# Interface substitutions in a minibinder against a cyclic nucleotide-binding domain-containing protein

The target was a cyclic nucleotide-binding domain-containing protein from Alphaproteobacteria.

Target sequence: MMNAIDMSVFARSAGTNVTFPAGATIFRQDDLPDNMYVVQSGTIEMIINGKVVDLCGPKEAFGFLSVIDGEPRTATARAREASEVSVIDPQRFRFMVSEIPHFAEYIMSAMAHRIRGMKEAI

Starting binder sequence: SSIYVRQEAELVRKISALIAELKGLGKPEYAQVLKENLGNSIKTFKKARADGDVAMMKKVVDILKVQHSMVRDMVKKAAAE

Here is the predicted structure of the unmutated complex.
Amino acid sequence: MMNAIDMSVFARSAGTNVTFPAGATIFRQDDLPDNMYVVQSGTIEMIINGKVVDLCGPKEAFGFLSVIDGEPRTATARAREASEVSVIDPQRFRFMVSEIPHFAEYIMSAMAHRIRGMKEAI
Amino acid sequence: SSIYVRQEAELVRKISALIAELKGLGKPEYAQVLKENLGNSIKTFKKARADGDVAMMKKVVDILKVQHSMVRDMVKKAAAE
Repeated sequence: MMNAIDMSVFARSAGTNVTFPAGATIFRQDDLPDNMYVVQSGTIEMIINGKVVDLCGPKEAFGFLSVIDGEPRTATARAREASEVSVIDPQRFRFMVSEIPHFAEYIMSAMAHRIRGMKEAI
Repeated sequence: SSIYVRQEAELVRKISALIAELKGLGKPEYAQVLKENLGNSIKTFKKARADGDVAMMKKVVDILKVQHSMVRDMVKKAAAE
């Protein structure tokens, strides 16, 4: 990488942008793997067993864990308010992780944030 | 005969043109990253072809198809802005 690139902005360029109204469910806990997402505006709730355990705001990624390991969704993702997200399909995600080092770092940081967010639910 | 040589050549041509277009649409940083990735794919394909590794040639073509689809969408979005 010649310069630091905002990976959330790069994801907006590389993905498909979709809006969700307040209260809309993007995916449910235990769903099979599908896309990963990057928040462009609004707030997404991460819900485990009916309890909000984390919030994802602008520039934050979610839904990547099941794309990485092939396991069912660990949480429900729901829009707390009207939200716009960039949708990245699994093949494109895998290309970006393998071929764009700053994107891999961005996803690793998102994993750390998710883990810390689950701790705060206590 | 290997169809992957033809497919690789065509995809490289298309991706190169799209990267240049992306640069001209005000995304030179993205264009540079994508150009470097394309170069790596070209080198990998060249080695696979020299080794007679058809499976790897196919894998590189599959990667190029993903890159082509992604860069095409990026250009479309940049042009619409």

All structures and binding effects described here were computed rather than measured.

## Helix 3 at target Arg92

The first mutant, D73R, replaced a helix 3 aspartate that formed a salt bridge with target Arg92. Predicted affinity decreased, and the starting design remained the running best. No reliable pose was obtained, but the charge reversal probably exchanged attraction to Arg92 for repulsion.

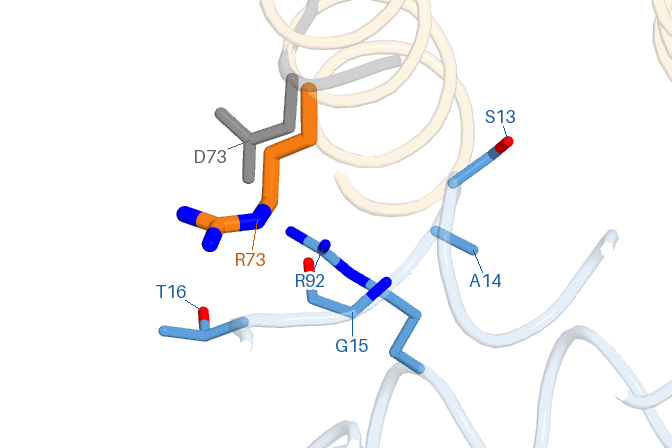
D73R laid onto the earlier pose, with the old side chain in gray, the new one in orange, and target Ser13, Ala14, Gly15, Thr16 and Arg92 in blue. Throughout, dashed lines are the polar contacts of just the one model drawn; only those that persist from model to model count as bonds in the text.

D73E lengthened the same partner of target Arg92 by one methylene group while keeping its charge. This mutant was inferior by the score, and its placement was uncertain. Charge alone was apparently insufficient, and the salt bridge may depend on the shorter reach of aspartate.

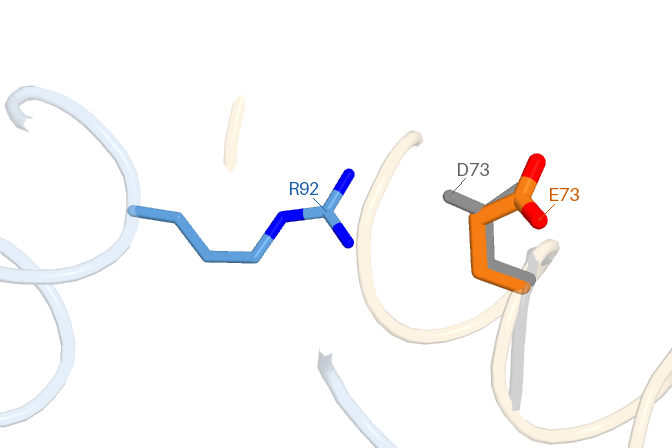
D73E superimposed on the earlier pose beside target Arg92.

Y30F/M70Y/D73Q altered Asp73 along with Tyr30 of helix 2, which lay against target Ile5 and Phe10, and Met70 of helix 3, which contacted target Ala14, Arg92, Phe95 and Met96. The mutant was expected to be a weaker binder and gave no dependable model of the complex. Loss of the acidic charge or crowding by Tyr70 could have been responsible, but their effects were not separated.

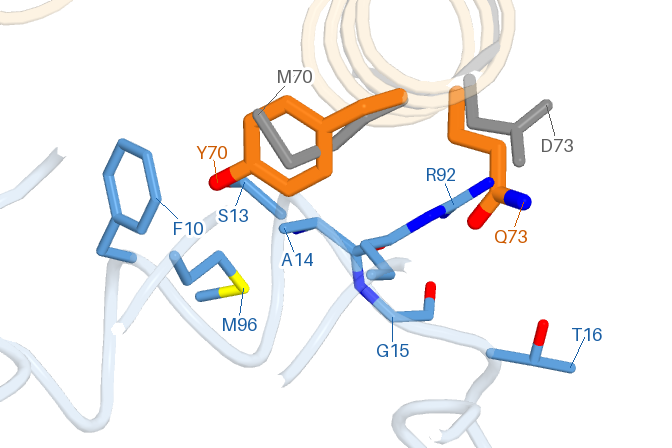
M70Y and D73Q on the earlier pose, near target Phe10, Ala14, Arg92 and Met96.

## Helix 2 at target Ile5, Phe10 and Ile100

V33T put a hydroxyl in place of a methyl group on a helix 2 residue that touched target Ile100. The result was inferior by the score. Its contacts could not be assigned with confidence, although a polar group would plausibly be unfavorable against isoleucine, whose side chain offers no hydrogen bond.

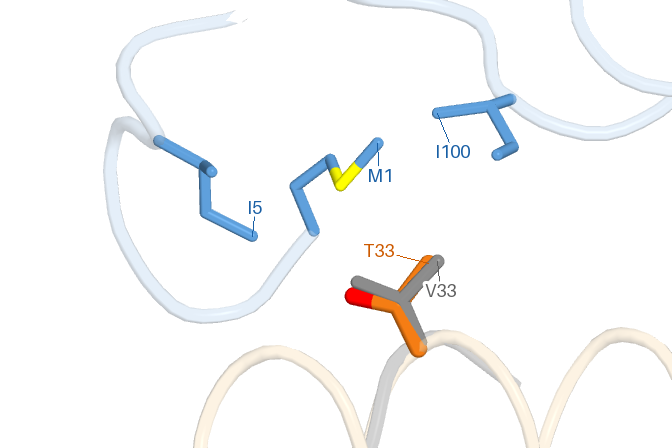
V33T overlaid on the earlier pose with target Met1, Ile5 and Ile100.

Y30A removed the ring that rested on target Ile5 and Phe10. Predicted affinity was essentially unchanged, and the substitution was not kept. Ala30 still touched Phe10, while binder Val33 gained contacts with Ile5 and Phe10, and binder Leu34 with Phe10. Packing was lost between binder Asn37, Ile63 and Val66 and target Glu99, Phe95 and Gln91, respectively. Neighbors on helix 2 may have compensated for the missing ring.

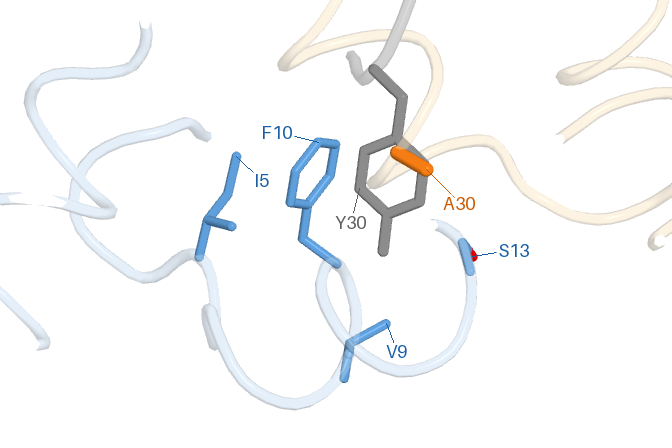
Y30A with target Ile5, Val9, Phe10 and Ser13.

## Helix 3 at target Phe95

I63M/V66W/Q67W changed three helix 3 residues that all contacted target Phe95, with Val66 also reaching target Gln91 and Arg92. Predicted affinity decreased, and the binding mode was unresolved. Two tryptophans may have been too bulky for this surface, though no single substitution could be blamed.

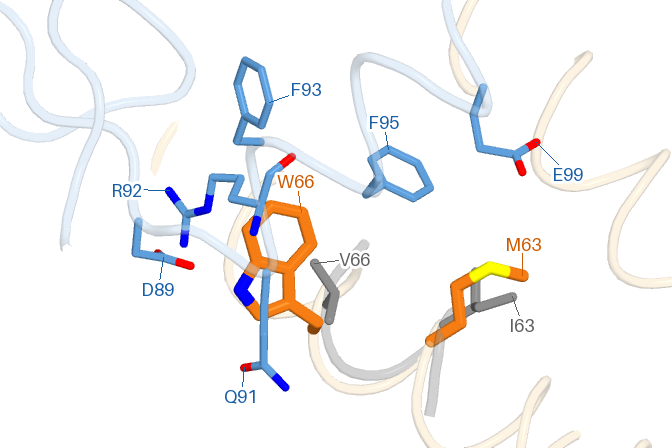
V66W and I63M laid onto the earlier pose, near target Gln91, Arg92, Phe95 and Glu99.

Q67M alone replaced the amide lying against target Phe95 with a thioether side chain. This mutant was expected to bind more weakly than the running best. Methionine often pairs well with aromatic rings, and without a trustworthy pose the result remained unexplained.

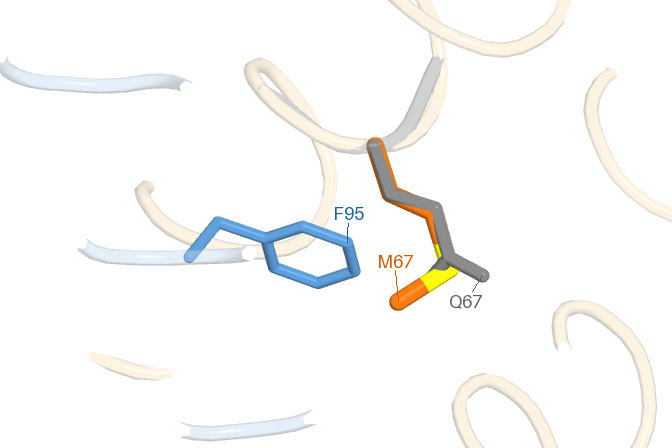
Q67M superimposed on the earlier pose beside target Phe95.

## Helix 2 near the target's N-terminus

Q32L altered a helix 2 glutamine that had no consistent contact with the target. The mutant was comparable by the score, so the starting design was retained. Leu32 only grazed target Met2, suggesting that the position was too peripheral to contribute much.

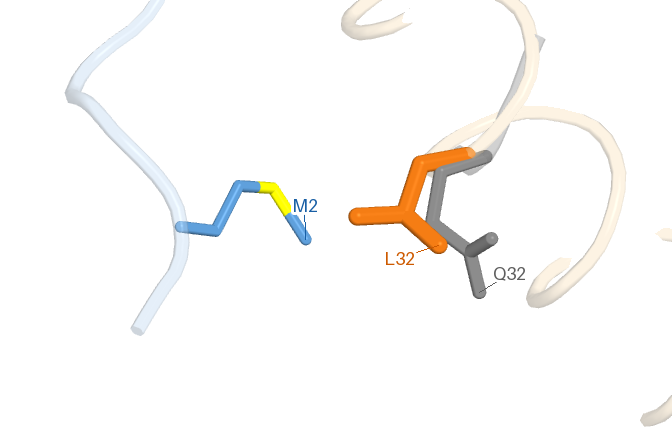
Q32L with target Met2.

## Both helices around target Glu99 and Phe10

I63K introduced a positive charge at a helix 3 position where isoleucine had rested against target Phe95. Predicted affinity increased greatly, and the mutant became the running best. Lys63 preserved the Phe95 contact, lay along target Glu99 and formed a salt bridge with it. Elsewhere, binder Lys77 gained a hydrogen bond to the backbone of target Ser13, and binder Val33 lost contact with target Ile100. Lysine probably suited this site because its methylene groups could cover the aromatic ring while its amino group paired with the nearby acid.

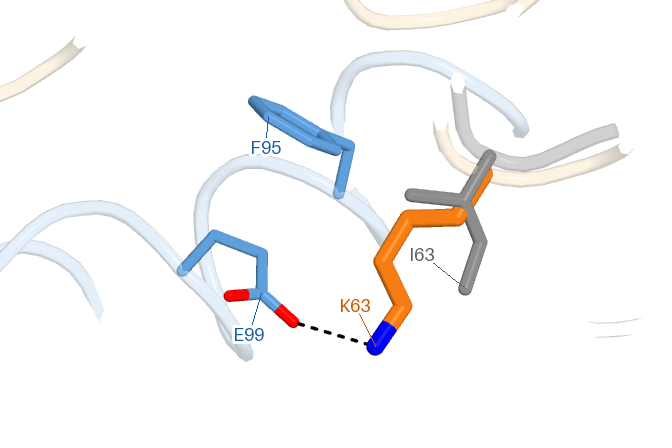
I63K with target Phe95 and Glu99.

Y30E/K63R/D73P replaced that lysine, the aspartate paired with target Arg92, and Tyr30, which now touched target Ile5, Phe10 and Ser13. The combination was far inferior by the score. Glu30 hydrogen-bonded to Ser13 and stayed against Phe10 but lost Ile5, while Arg63 kept the salt bridge to target Glu99 but left Phe95. Pro73 scarcely reached Arg92, and binder Val66 and Ser69 lost their contacts with that arginine, although binder Val33 gained hydrophobic contacts. Proline both removes the charge and tends to disrupt helices, making it a plausible contributor, but its effect was not isolated.

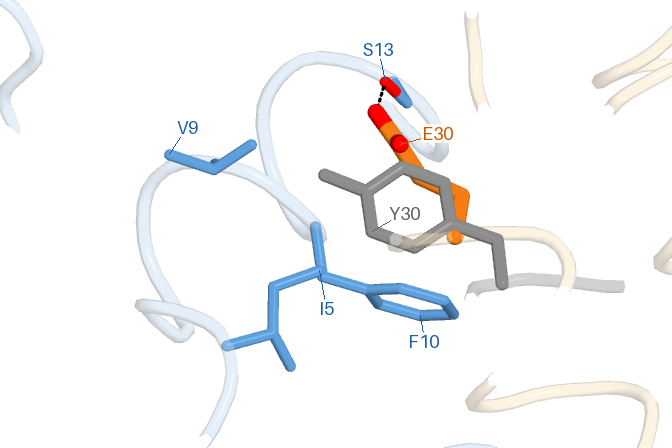
Y30E with target Ile5, Val9, Phe10 and Ser13.

Y30F/S41L/Q67G modified the same tyrosine, together with Ser41 of helix 2, which had no stable target contact, and Gln67, which lay on target Phe95. The mutant was expected to be a stronger binder, and all three substitutions joined I63K in the running best. Phe30 added target Val9 to the tyrosine's contacts, whereas Leu41 only brushed target Glu99 and Gly67 hardly met Phe95. Binder Asn37 exchanged packing against Glu99 for a hydrogen bond to it, and binder Val66 lost contact with target Arg92. A fully nonpolar ring may have better matched the patch around target Phe10, but the gain could be credited only to the set.

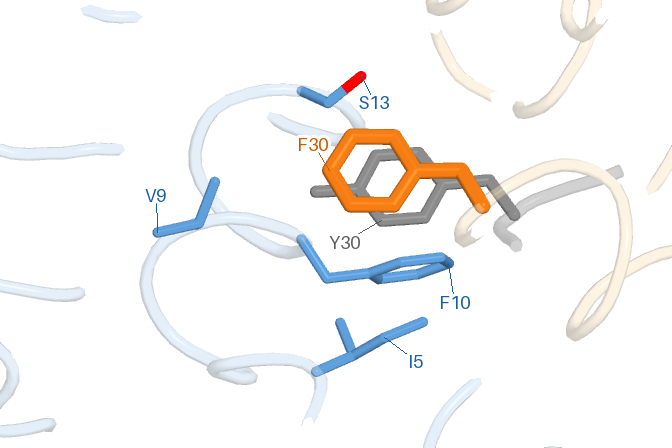
Y30F with target Ile5, Val9, Phe10 and Ser13.

L41N/K63T/G67T placed neutral polar residues at the lightly engaged positions 41 and 67 and at Lys63, the partner of target Phe95 and Glu99. Predicted affinity decreased sharply. Asn41 hydrogen-bonded to Glu99, Thr67 contacted Phe95, and Thr63 touched both, but the salt bridge was gone, as was the contact between binder Val66 and target Gln91. The added contacts apparently could not replace the charge pair, although the other two substitutions may have had costs of their own.

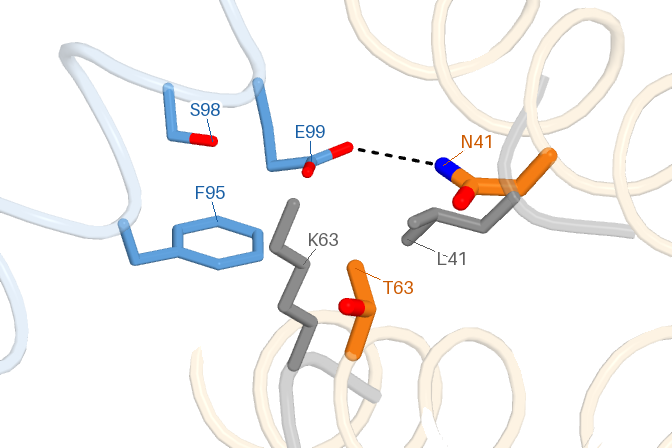
K63T and L41N with target Phe95, Ser98 and Glu99.

K63V/M70S/M74N exchanged Lys63 and two helix 3 methionines. Met70 had spanned target Phe10, Ala14, Arg92, Phe95 and Met96, and Met74 had covered target Phe10, Ser13 and Ala14. A much weaker binder was expected, and the mutant could not be placed reliably. The likely cause was the combined loss of the salt bridge and of long nonpolar side chains at the center of the interface.

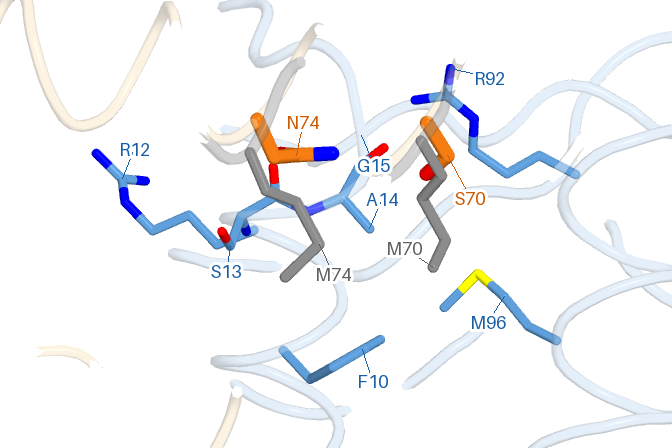
M70S and M74N overlaid on the earlier pose, near target Phe10, Ser13, Ala14, Arg92 and Met96.

F30Y/L34I/K63A restored the ring hydroxyl beside target Ile5, Val9, Phe10 and Ser13, altered a helix 2 leucine in marginal contact with Phe10, and truncated the lysine paired with target Glu99. By the score, the mutant was markedly inferior. No convincing pose emerged, but alanine cannot form a salt bridge, so the result was consistent with a need for Lys63. The share due to the helix 2 substitutions was unknown.

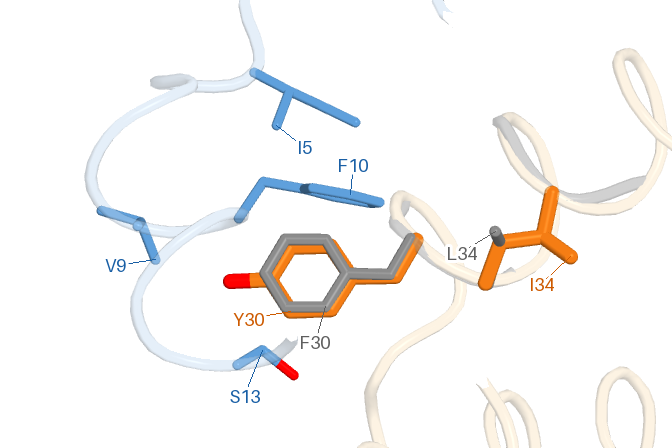
F30Y and L34I on the earlier pose, with target Ile5, Val9, Phe10 and Ser13.

N37L replaced a helix 2 asparagine that hydrogen-bonded to target Glu99 with a nonpolar residue of similar size. The mutant was superior by the score and became the running best. Leu37 nestled against target Phe95, Glu99 and Ile100. Binder Val33 also gained contacts with target Phe10 and Ile100, and binder Lys63 added a hydrogen bond to target Ser98. With Glu99 already paired to the lysine, broader hydrophobic packing was probably worth more than the asparagine's hydrogen bond.

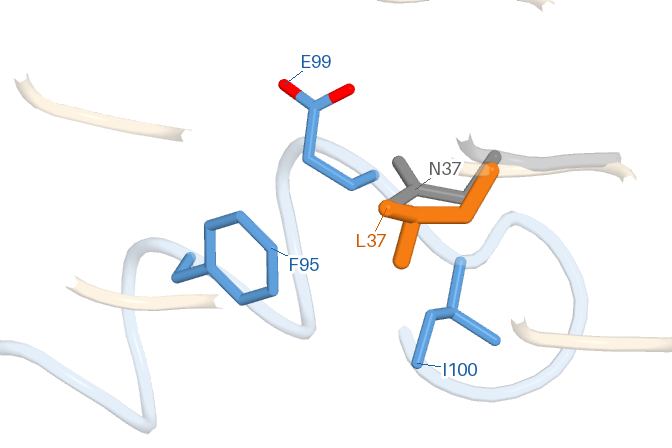
N37L with target Phe95, Glu99 and Ile100.

F30L/L37A/G67M shortened that leucine, replaced the ring contacting target Ile5, Val9, Phe10 and Ser13, and added a side chain where glycine had skimmed target Phe95. Predicted affinity stayed about level, and the running best was unchanged. Leu30 held only Ile5 and Phe10, Ala37 made slight contact with target Glu99 and Ile100, and binder Lys63 lost its hydrogen bond to target Ser98. In exchange, binder Met67 and Leu41 met Phe95, while binder Val66 and Ser69 added contacts with target Arg92. These gains may have offset the losses. Because Q67M had been unfavorable in the starting design, the effect of Met67 may depend on its neighbors.

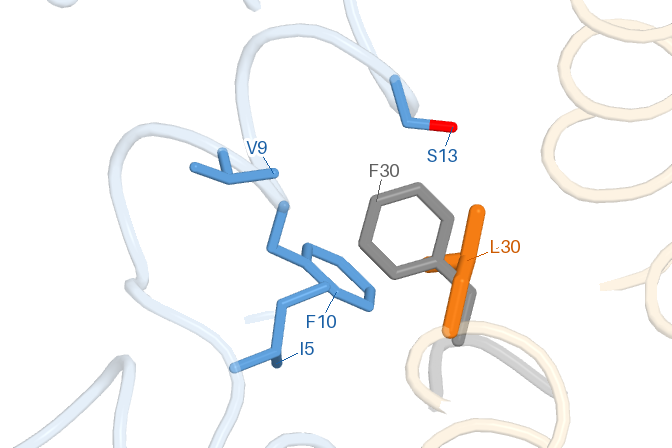
F30L with target Ile5, Val9, Phe10 and Ser13.

## The whole interface

The best design overall carried Y30F/N37L/S41L/I63K/Q67G. It was expected to be a much stronger binder than the starting design, and its interface was modelled with confidence.

Final binder sequence: SSIYVRQEAELVRKISALIAELKGLGKPEFAQVLKELLGNLIKTFKKARADGDVAMMKKVVDKLKVGHSMVRDMVKKAAAE

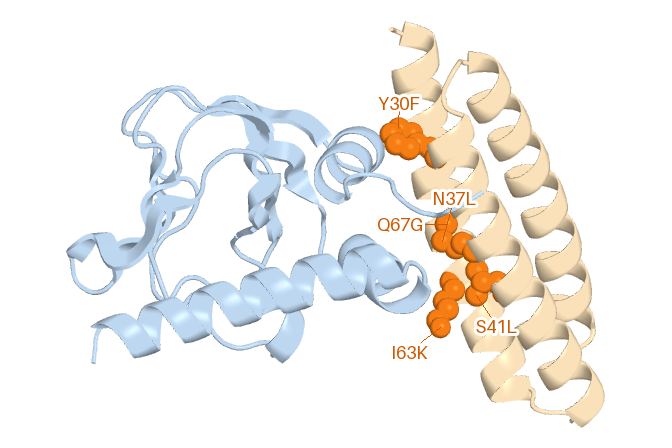
The final complex, with the target in pale blue, the binder in pale orange and the side chains that differ from the start as orange spheres.

The predictions favored a hydrophobic center flanked by two salt bridges. The clearest preferences were for lysine at binder position 63, reaching both Phe95 and Glu99 of the target, and for aspartate at position 73, opposite target Arg92. Helix 2 was best served by nonpolar residues, with Leu37 against target Phe95 and Ile100, and Val33 against target Phe10 and Ile100. Binder Phe30 covered target Ile5, Val9 and Phe10, although smaller nonpolar residues appeared tolerable there. It was favored only as a group with Leu41 and Gly67.

On helix 3, Met70 and Met74 covered the surface around target Phe10 and Ala14, and Val66 met target Gln91 and Phe95, though none of these was varied alone. The model also included untested contacts from binder Glu29 to target Ile5, from binder Ser69 to target Arg92, and from binder Lys77 to the target backbone.

The predictions argued against lengthening binder Asp73 or reversing its charge, and against a polar group at position 33. Combinations that replaced Lys63, put proline at position 73, introduced bulky aromatics at positions 66, 67 or 70, or exchanged Met70 and Met74 for small polar residues were also disfavored.